Editing a minibinder against a bacterial Hsp90 ATPase activator homologue

The target is a bacterial Activator of Hsp90 ATPase homologue 1/2-like C-terminal domain-containing protein.

Target sequence: MWKAWTTERGIRSFFSPDCRVDFKVDGRFEIFFDTSAPEGLQGSEGMRILAMERERMFSFTWNAPPDNPAIRSQRTFVNVHLFPLSGTRTRLLFRNIGYGQGDEWRRALQYFKNAWGNVVLPRLMYYLENGQYDWENPPDLLDYRLYRAER

Starting binder: QLYIVLYYAGGSKHPPKALLVIISDDDSDEELEELIEFLEELLEEYEEEYEEEPDEDIEDMIEFLEDAIEMAEDELRRRR

Folding the sequences together gives this model.
């Protein structure tokens, strides 16, 4: 679990094949979801690592997608807390905090509820079980989407 | 705000091997109550299994479910 979040190989395996990351406090944490778009509109350009506590916690800033320009210059943050259990078991608490008020923020929350909950975190679980995610021929992630609050 | 709690038990023979619980500011009170009810039913199933055959994997899932329920209840309480 820790290495998936804190290594380039890990990030490229579940988050996106395209990234520019520097794993230290205040290092770059830029994940590119659309490399055909202009610079600044490809993903999390300008985002930074906030904190790292080896095998316990990893935190970074995050921004709205390019299709929500009204709030894209503003930041939320993500905190990933790891609670190692016995053997290969791990509990993870994922928090995405800093959402404001209004329609654009509600759109962002709905967007990220889906992006984190139905896409990125299920891919992380797939990666931990099966290894490298096949970006060309993606597997079905339904087995890794167990329960969520109503969409 | 968005909170996601994930339990991962790679290589476990106990289903589910992973459980993802999503709680957000956008969830209605009814959605959170339905989530809590689902988690409580699942918790009861694991508690029954634990009583029949104590197992560390089952104990860890029980603890996870209790924490997830508490998070959902805290969100409801925050709205009042």
């Amino acid at each position: 679990m820790w290495k998936a979040w804190t290594t380039e190989r890990g990030i490229r395996s579940f988050f996106s094949p395209d990234c520019r990351v520097d794993f230290k406090v205040d290092g770059r944490f830029e994940i590119f979801f659309d490399t055909s778009a202009p610079e600044g509109l490809q993903g999390s350009e300008g985002m930074r690592i906030l904190a790292m506590e080896r095998e316990r916690m990893f935190s970074f800033t995050w921004n709205a997608p390019p299709d929500n320009p009204a709030i894209r210059s503003q930041r939320t943050f993500v905190n990933v807390h790891l609670f190692p259990l016995s053997g290969t078991r791990t509990r993870l608490l994922f928090r995405n905090i800093g959402y404001g008020q209004g329609d654009e923020w509600r759109r962002a929350l709905q967007y990220f509820k889906n992006a984190w909950g139905n896409v990125v975190l299920p891919r992380l679980m797939y990666y931990l079980e099966n290894g490298q995610y096949d970006w060309e021929n993606p597997p079905d992630l339904l087995d890794y989407r167990l329960y969520r609050a109503e969409r | 705000q968005l909170y996601i709690v994930l339990y991962y038990a790679g290589g476990s023979k106990h289903p589910p091997k992973a459980l993802l619980v999503i709680i957000s500011d956008d969830d209605s009170d009814e959605e959170l109550e339905e989530l809590i009810e689902f988690l409580e039913e699942l918790l009861e199933e694991y508690e029954e299994e634990y009583e029949e055959e104590p197992d560390e994997d089952i104990e860890d899932m029980i603890e996870f479910l209790e924490d997830a329920i508490e998070m959902a209840e805290d969100e409801l309480r925050r709205r009042r």

All structures here are predicted, and every binding outcome is computed from them rather than measured.

The first mutant is L2D+L19K. Binder L2, on the first strand, pairs its backbone with target N96 and packs against N96, F112, K113 and W116, while L19, on the second strand, only grazes target L146 and Y147. This binder should bind less avidly than its parent, the starting design. It finds no reliable pose, plausibly because charges now face largely nonpolar surfaces.

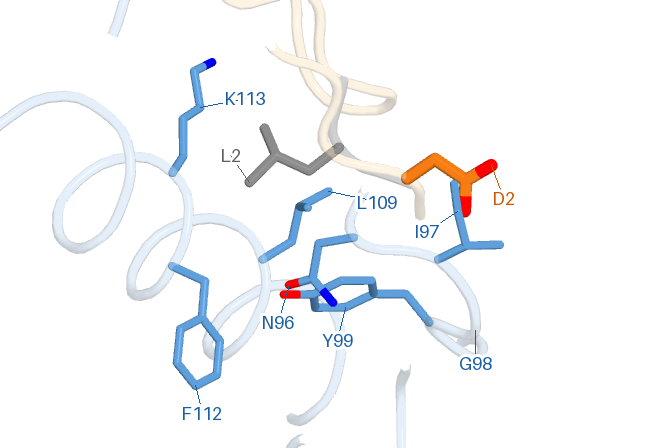
L2D overlaid on the parent's pose near target N96, F112 and K113, with the old side chain gray, the new one orange and target residues blue. Only one of the repeated predictions is pictured each time, with dashes for its possible hydrogen bonds; only those that persist from model to model count as bonds in the text.

In L6W+D26T, binder L6 starts out paired with target L92 and packed against L92 and M125, and loop residue D26 touches target L109 and hydrogen-bonds to Q110. The substitutions reduce predicted affinity. Again the pose is uncertain. Tryptophan may be too bulky here, though losing the aspartate could also matter.

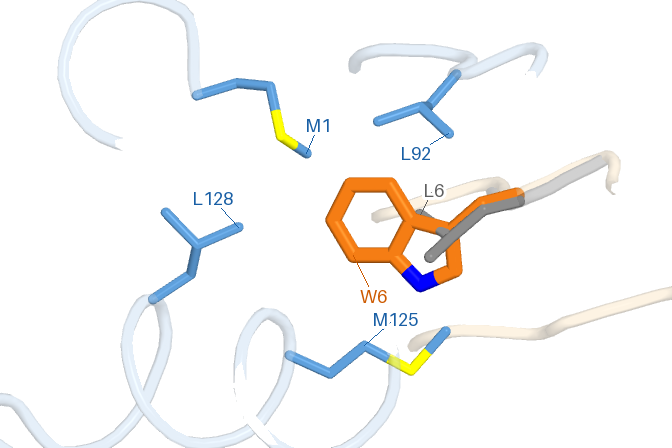
L6W with target L92, M125 and L128.

V5L+D60E changes a first-strand valine resting on target R91 and a second-helix aspartate that touches L85, hydrogen-bonds to S86 and forms a salt bridge with R89. The edits boost predicted affinity, and this mutant becomes the parent. E60 keeps those interactions and also reaches the S86 backbone, while L5 only brushes target L92 and L93. The longer acid may help, but neither edit is tested alone.

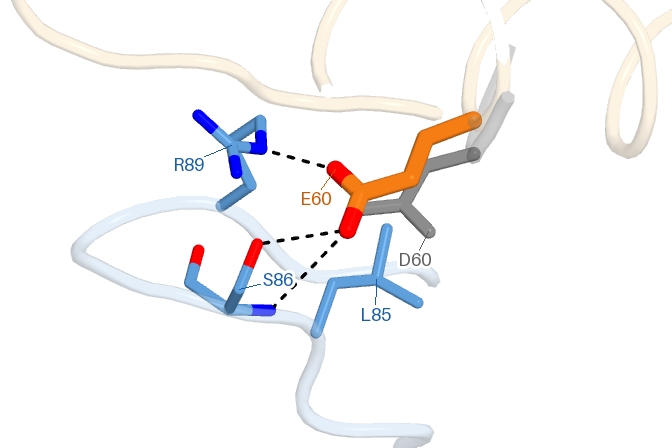
D60E with target L85, S86 and R89.

L5Y+E31R replaces that lightly engaged leucine and a first-helix glutamate with no steady target contact. The mutant should bind about as avidly as the parent, which stays. Y5 packs on target L93, but R31 lies against the like-charged R151. A gain and a penalty may cancel, or both may be minor.

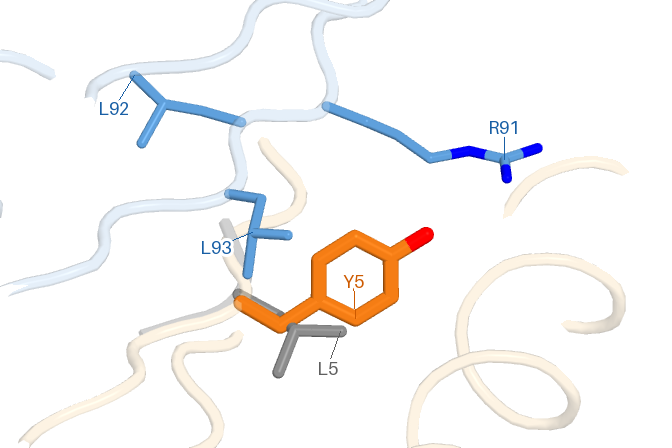
L5Y with target R91, L92 and L93.

L2Q+F64S removes the leucine beside target F112 and W116, along with a second-helix phenylalanine that lies on R91 in the starting design. The pair sharply reduces predicted affinity, and no dependable pose emerges. Both edits trade hydrophobic side chains for polar ones, which could cost interface packing, support for the binder's fold, or both.

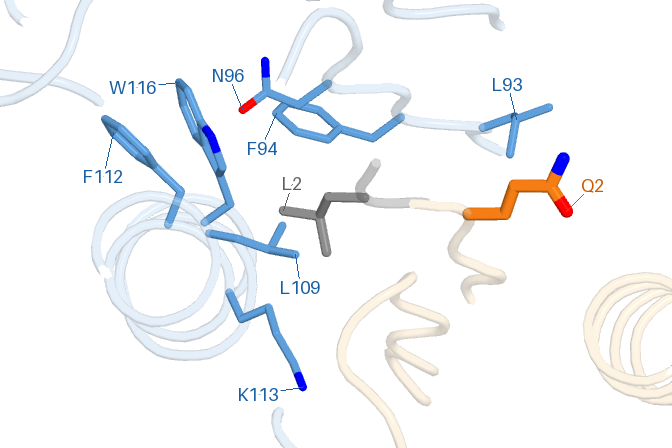
L2Q overlaid on the parent's pose near target N96, F112, K113 and W116.

In Y3F+F38E, the original tyrosine packs on target R95 and I97, and the first-helix phenylalanine on Y147. Predicted affinity is essentially spared, and the parent stands. F3 keeps the same partners, so the hydroxyl looks dispensable. E38 still packs on Y147 and adds a hydrogen bond, perhaps making up for the lost ring.

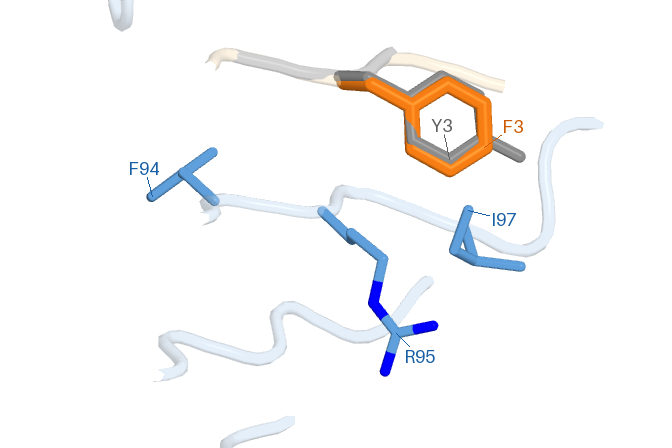
Y3F with target F94, R95 and I97.

A18G+I22M alters the second strand, where A18 touches target M125 and Y144, and I22 sits on G117. This binder should bind more avidly than the parent, and takes its place. G18 gives up the alanine's packing, while M22 reaches target K113. Flexible methionine may fit better along the lysine's aliphatic stem, but packing is also lost at binder L2 and L20, so the contacts do not fully explain the gain.

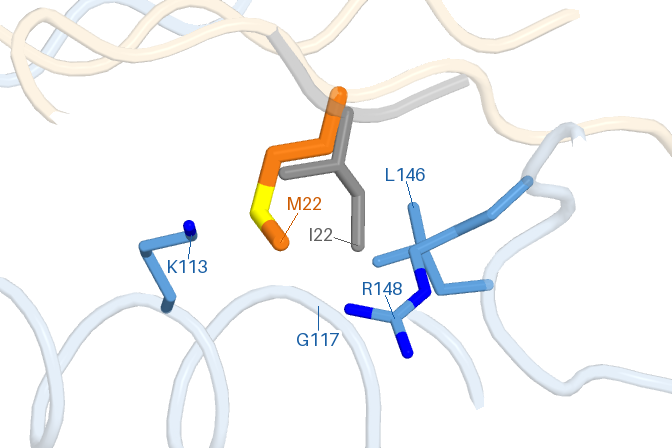
I22M with target K113, G117, L146 and R148.

Q1D+L2E edits the amino terminus. Q1 packs on target I97 and hydrogen-bonds to the backbone of G98 and Y99, and L2 now touches N96, K113 and W116. The substitutions lower predicted affinity. D1 retains the glutamine's contacts. E2 keeps the strand pairing and hydrogen-bonds to the K113 backbone, but leaves W116. A carboxylate probably suits this aromatic neighborhood poorly, even with a lysine nearby.

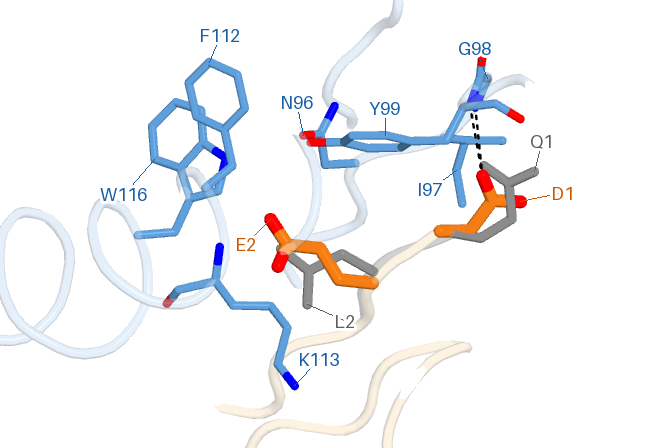
Q1D+L2E with target N96, I97, Y99, K113 and W116.

L2D+Y8K changes the same leucine together with Y8, which pairs with target T90, packs on M125, L128 and E129, and hydrogen-bonds to E129. The edits severely compromise predicted affinity. Both new residues make only glancing contact and lose their backbone pairing, and binder Q1 and Y3 lose contacts too. The strand seems to loosen at both ends.

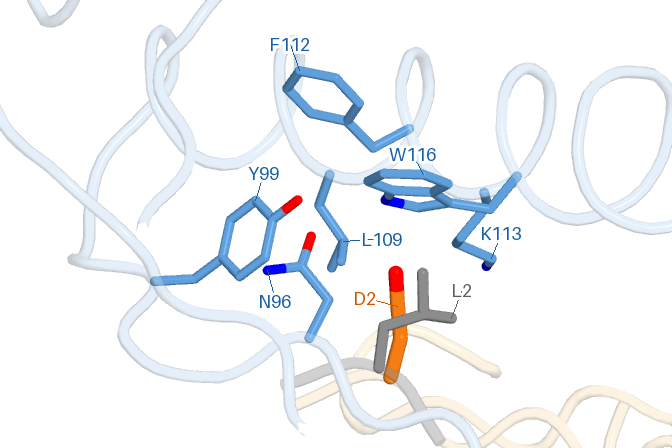
L2D with target N96, Y99, F112, K113 and W116.

In G11Y+E56D, the loop glycine has no steady partner, while second-helix E56 hydrogen-bonds to target S86 and forms a salt bridge with R89. The mutant should bind less avidly than the parent. Y11 scarcely meets target T88, D56 scarcely meets R89, and the hydrogen bonds from binder G10 to T88 and Y8 to E129 disappear. The shorter acid may lack reach, or the loop may need glycine's flexibility.

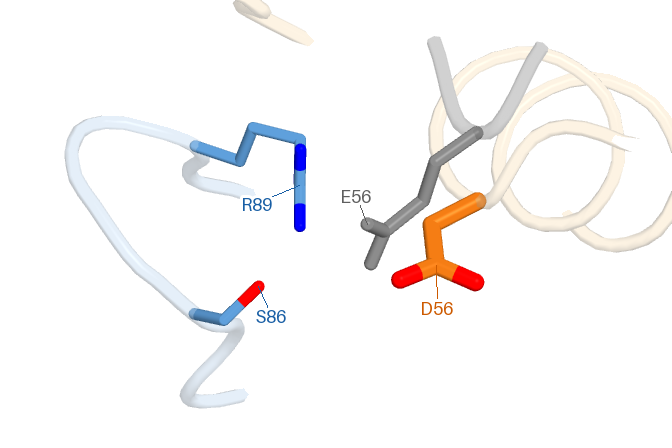
E56D with target S86 and R89.

I4E+V21I replaces an isoleucine that pairs with target F94 and packs on F94 and L121, plus a second-strand valine that skims Y147. The substitutions greatly reduce predicted affinity. E4 loses both pairing and packing, binder Q1 comes away, and I21 merely skims target L146. The likelier cause is the charge aimed at a hydrophobic patch, since V21I is conservative.

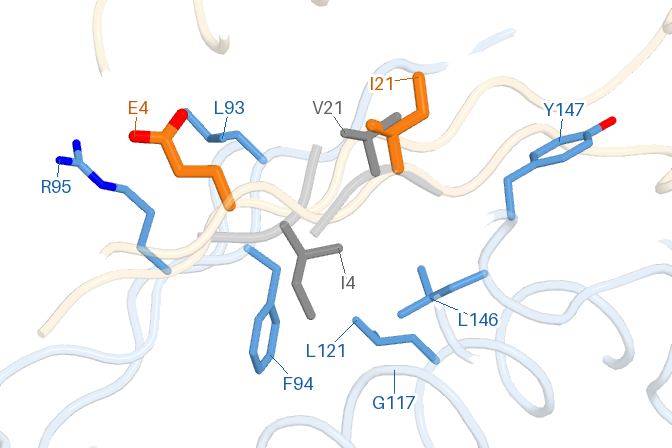
I4E+V21I with target F94, L121, L146 and Y147.

D26E+E60D swaps acid lengths. D26 touches target L109, hydrogen-bonds to Q110 and forms a salt bridge with K113, while E60 at this point only packs on R89. The edits leave predicted affinity about level, so the parent is kept. E26 trades its polar links for packing on target R106 and L109, and D60 forms a salt bridge with R89. These changes may offset each other.

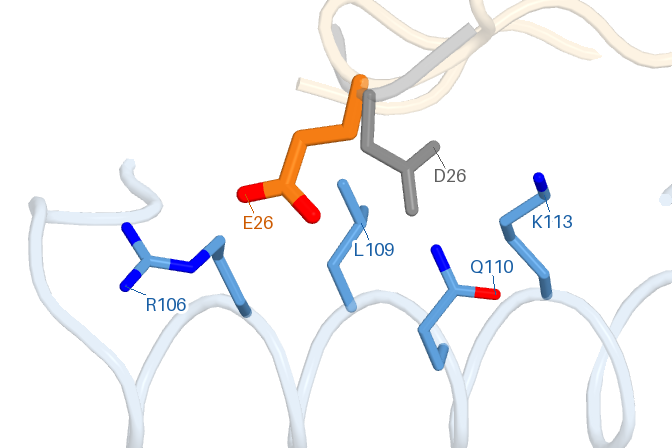
D26E with target R106, L109, Q110 and K113.

I4Y+L6I concerns the middle of the first strand, where I4 packs on target F94 and L121, and L6 on L92, L121 and M125. This binder should bind less avidly than the parent. Yet I6 keeps the leucine's partners, and Y4 adds packing on W116 and G117 and hydrogen bonds to the backbone of K113 and G117. Binder S24 does lose its hold on L109 and K113, so the ring may crowd the site, but the contacts give no clear explanation.

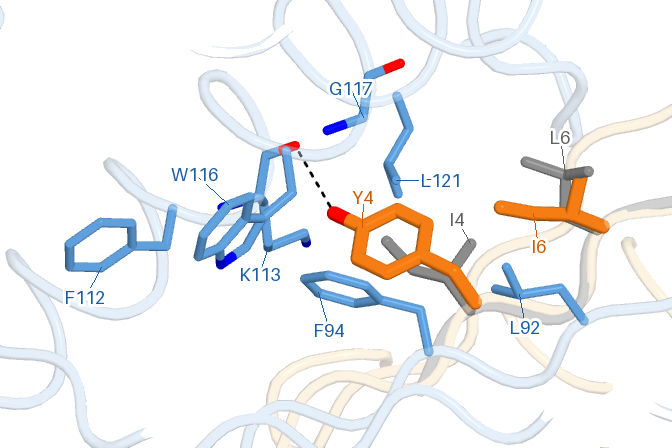
I4Y+L6I with target L92, F94, W116, G117 and L121.

L2I+E60D revisits the leucine on target N96, K113 and W116 and the glutamate lying on R89. The substitutions enhance predicted affinity, and both pass into the new parent. I2 keeps the N96 pairing and packs on Y99, L109, F112 and K113, while D60 again forms the R89 salt bridge. E60D brought no net gain alongside D26E, which points tentatively to isoleucine, a hydrophobic, beta-branched residue well suited to a strand.

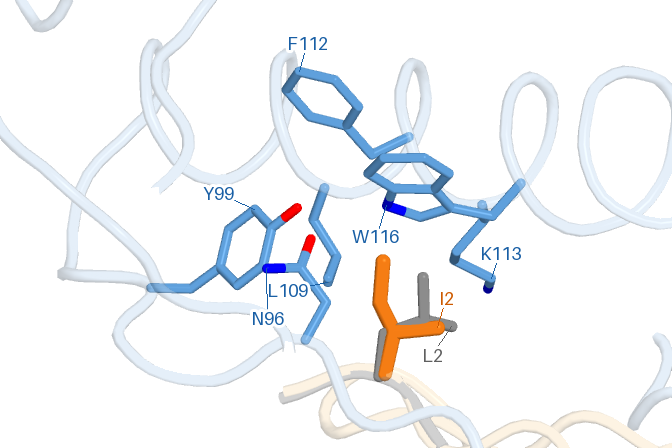
L2I with target N96, Y99, L109, F112 and K113.

In Y3Q+P15G, the tyrosine rests on target R95 and I97, and the loop proline has no steady contact. The edits boost predicted affinity and are carried forward. Q3 touches only R95, G15 has no stable partner, and binder Q1 loses its hydrogen bonds, although K17 gains packing on target E129. The contacts hardly account for the improvement; glycine may let the loop ahead of the second strand relax.

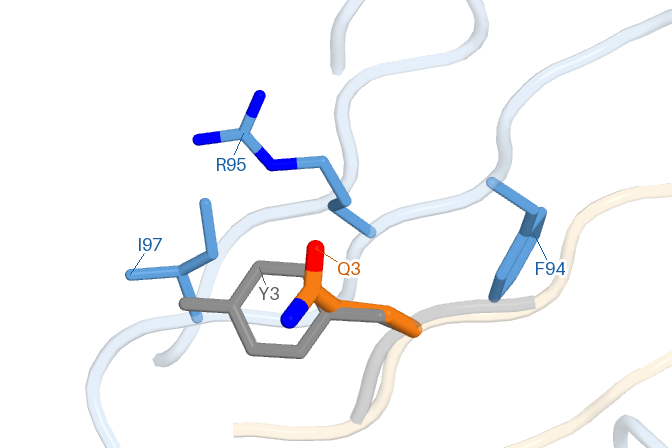
Y3Q with target F94, R95 and I97.

I4V+L5V shortens I4, which packs on target F94, W116 and L121, and L5, which now packs on L93. The mutant should bind less avidly than the parent, which is retained. V4 stays paired with F94 but misses W116, and V5 only brushes L92 and L93. The smaller side chains probably leave these surfaces underfilled.

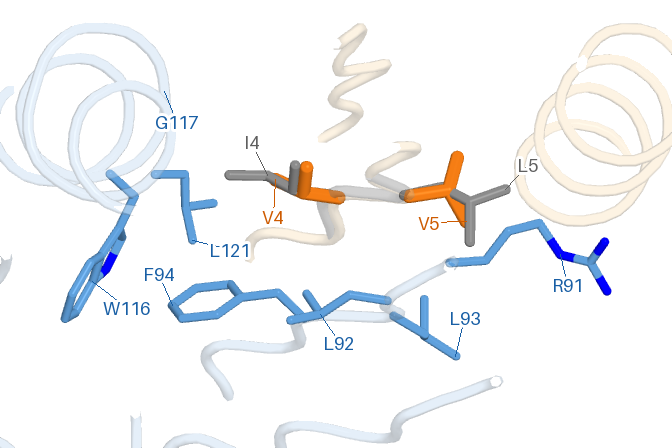
I4V+L5V with target L92, L93, F94, W116 and L121.

The best design overall is the Y3Q+P15G mutant, which has a confidently modelled interface and is predicted to bind far better than the start. It carries L2I+Y3Q+V5L+P15G+A18G+I22M, with position 60 back at aspartate.

Final binder: QIQILLYYAGGSKHGPKGLLVMISDDDSDEELEELIEFLEELLEEYEEEYEEEPDEDIEDMIEFLEDAIEMAEDELRRRR

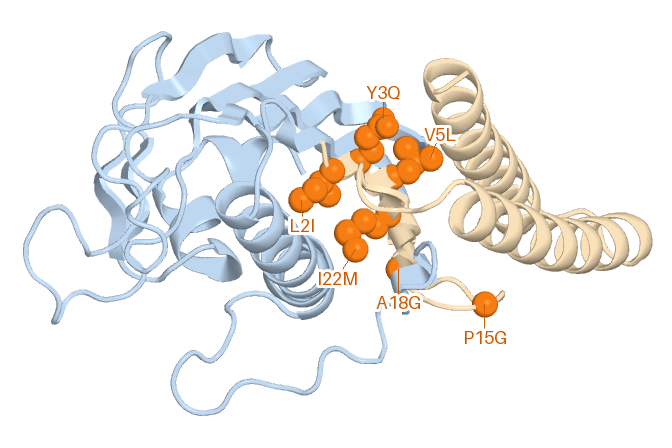
The final complex, with the target pale blue, the binder pale orange and side chains that differ from the start as orange spheres.

For this target, the predictions favor a binder strand whose positions 2, 4, 6 and 8 pair with target N96, F94, L92 and T90. Their side chains do best as isoleucine at 2, near Y99, L109 and F112; isoleucine at 4, against F94, W116 and L121; leucine at 6, against L92 and M125; and tyrosine at 8, hydrogen-bonded to E129. Position 3 can be polar, and 5 accommodates leucine or tyrosine over L93. The binder's second strand pairs with target R145 and Y147, with L20 on L121, P122 and M125, and M22 on K113, L146 and R148. Around this core, the models favor binder acids at 26 and 27 facing K113, at 56, 57 and 60 facing R89, and at 67 facing R91, plus K17 opposite E129.

Because the edits came in pairs, these preferences are inferences. The predictions argue against polar or charged residues at binder position 2, an acid at 4, lysine at 8, and aromatic bulk at 4 or 6. Even valine at 4 appears in a mutant predicted to be weaker, so a close hydrophobic fit seems to count for more than additional contacts.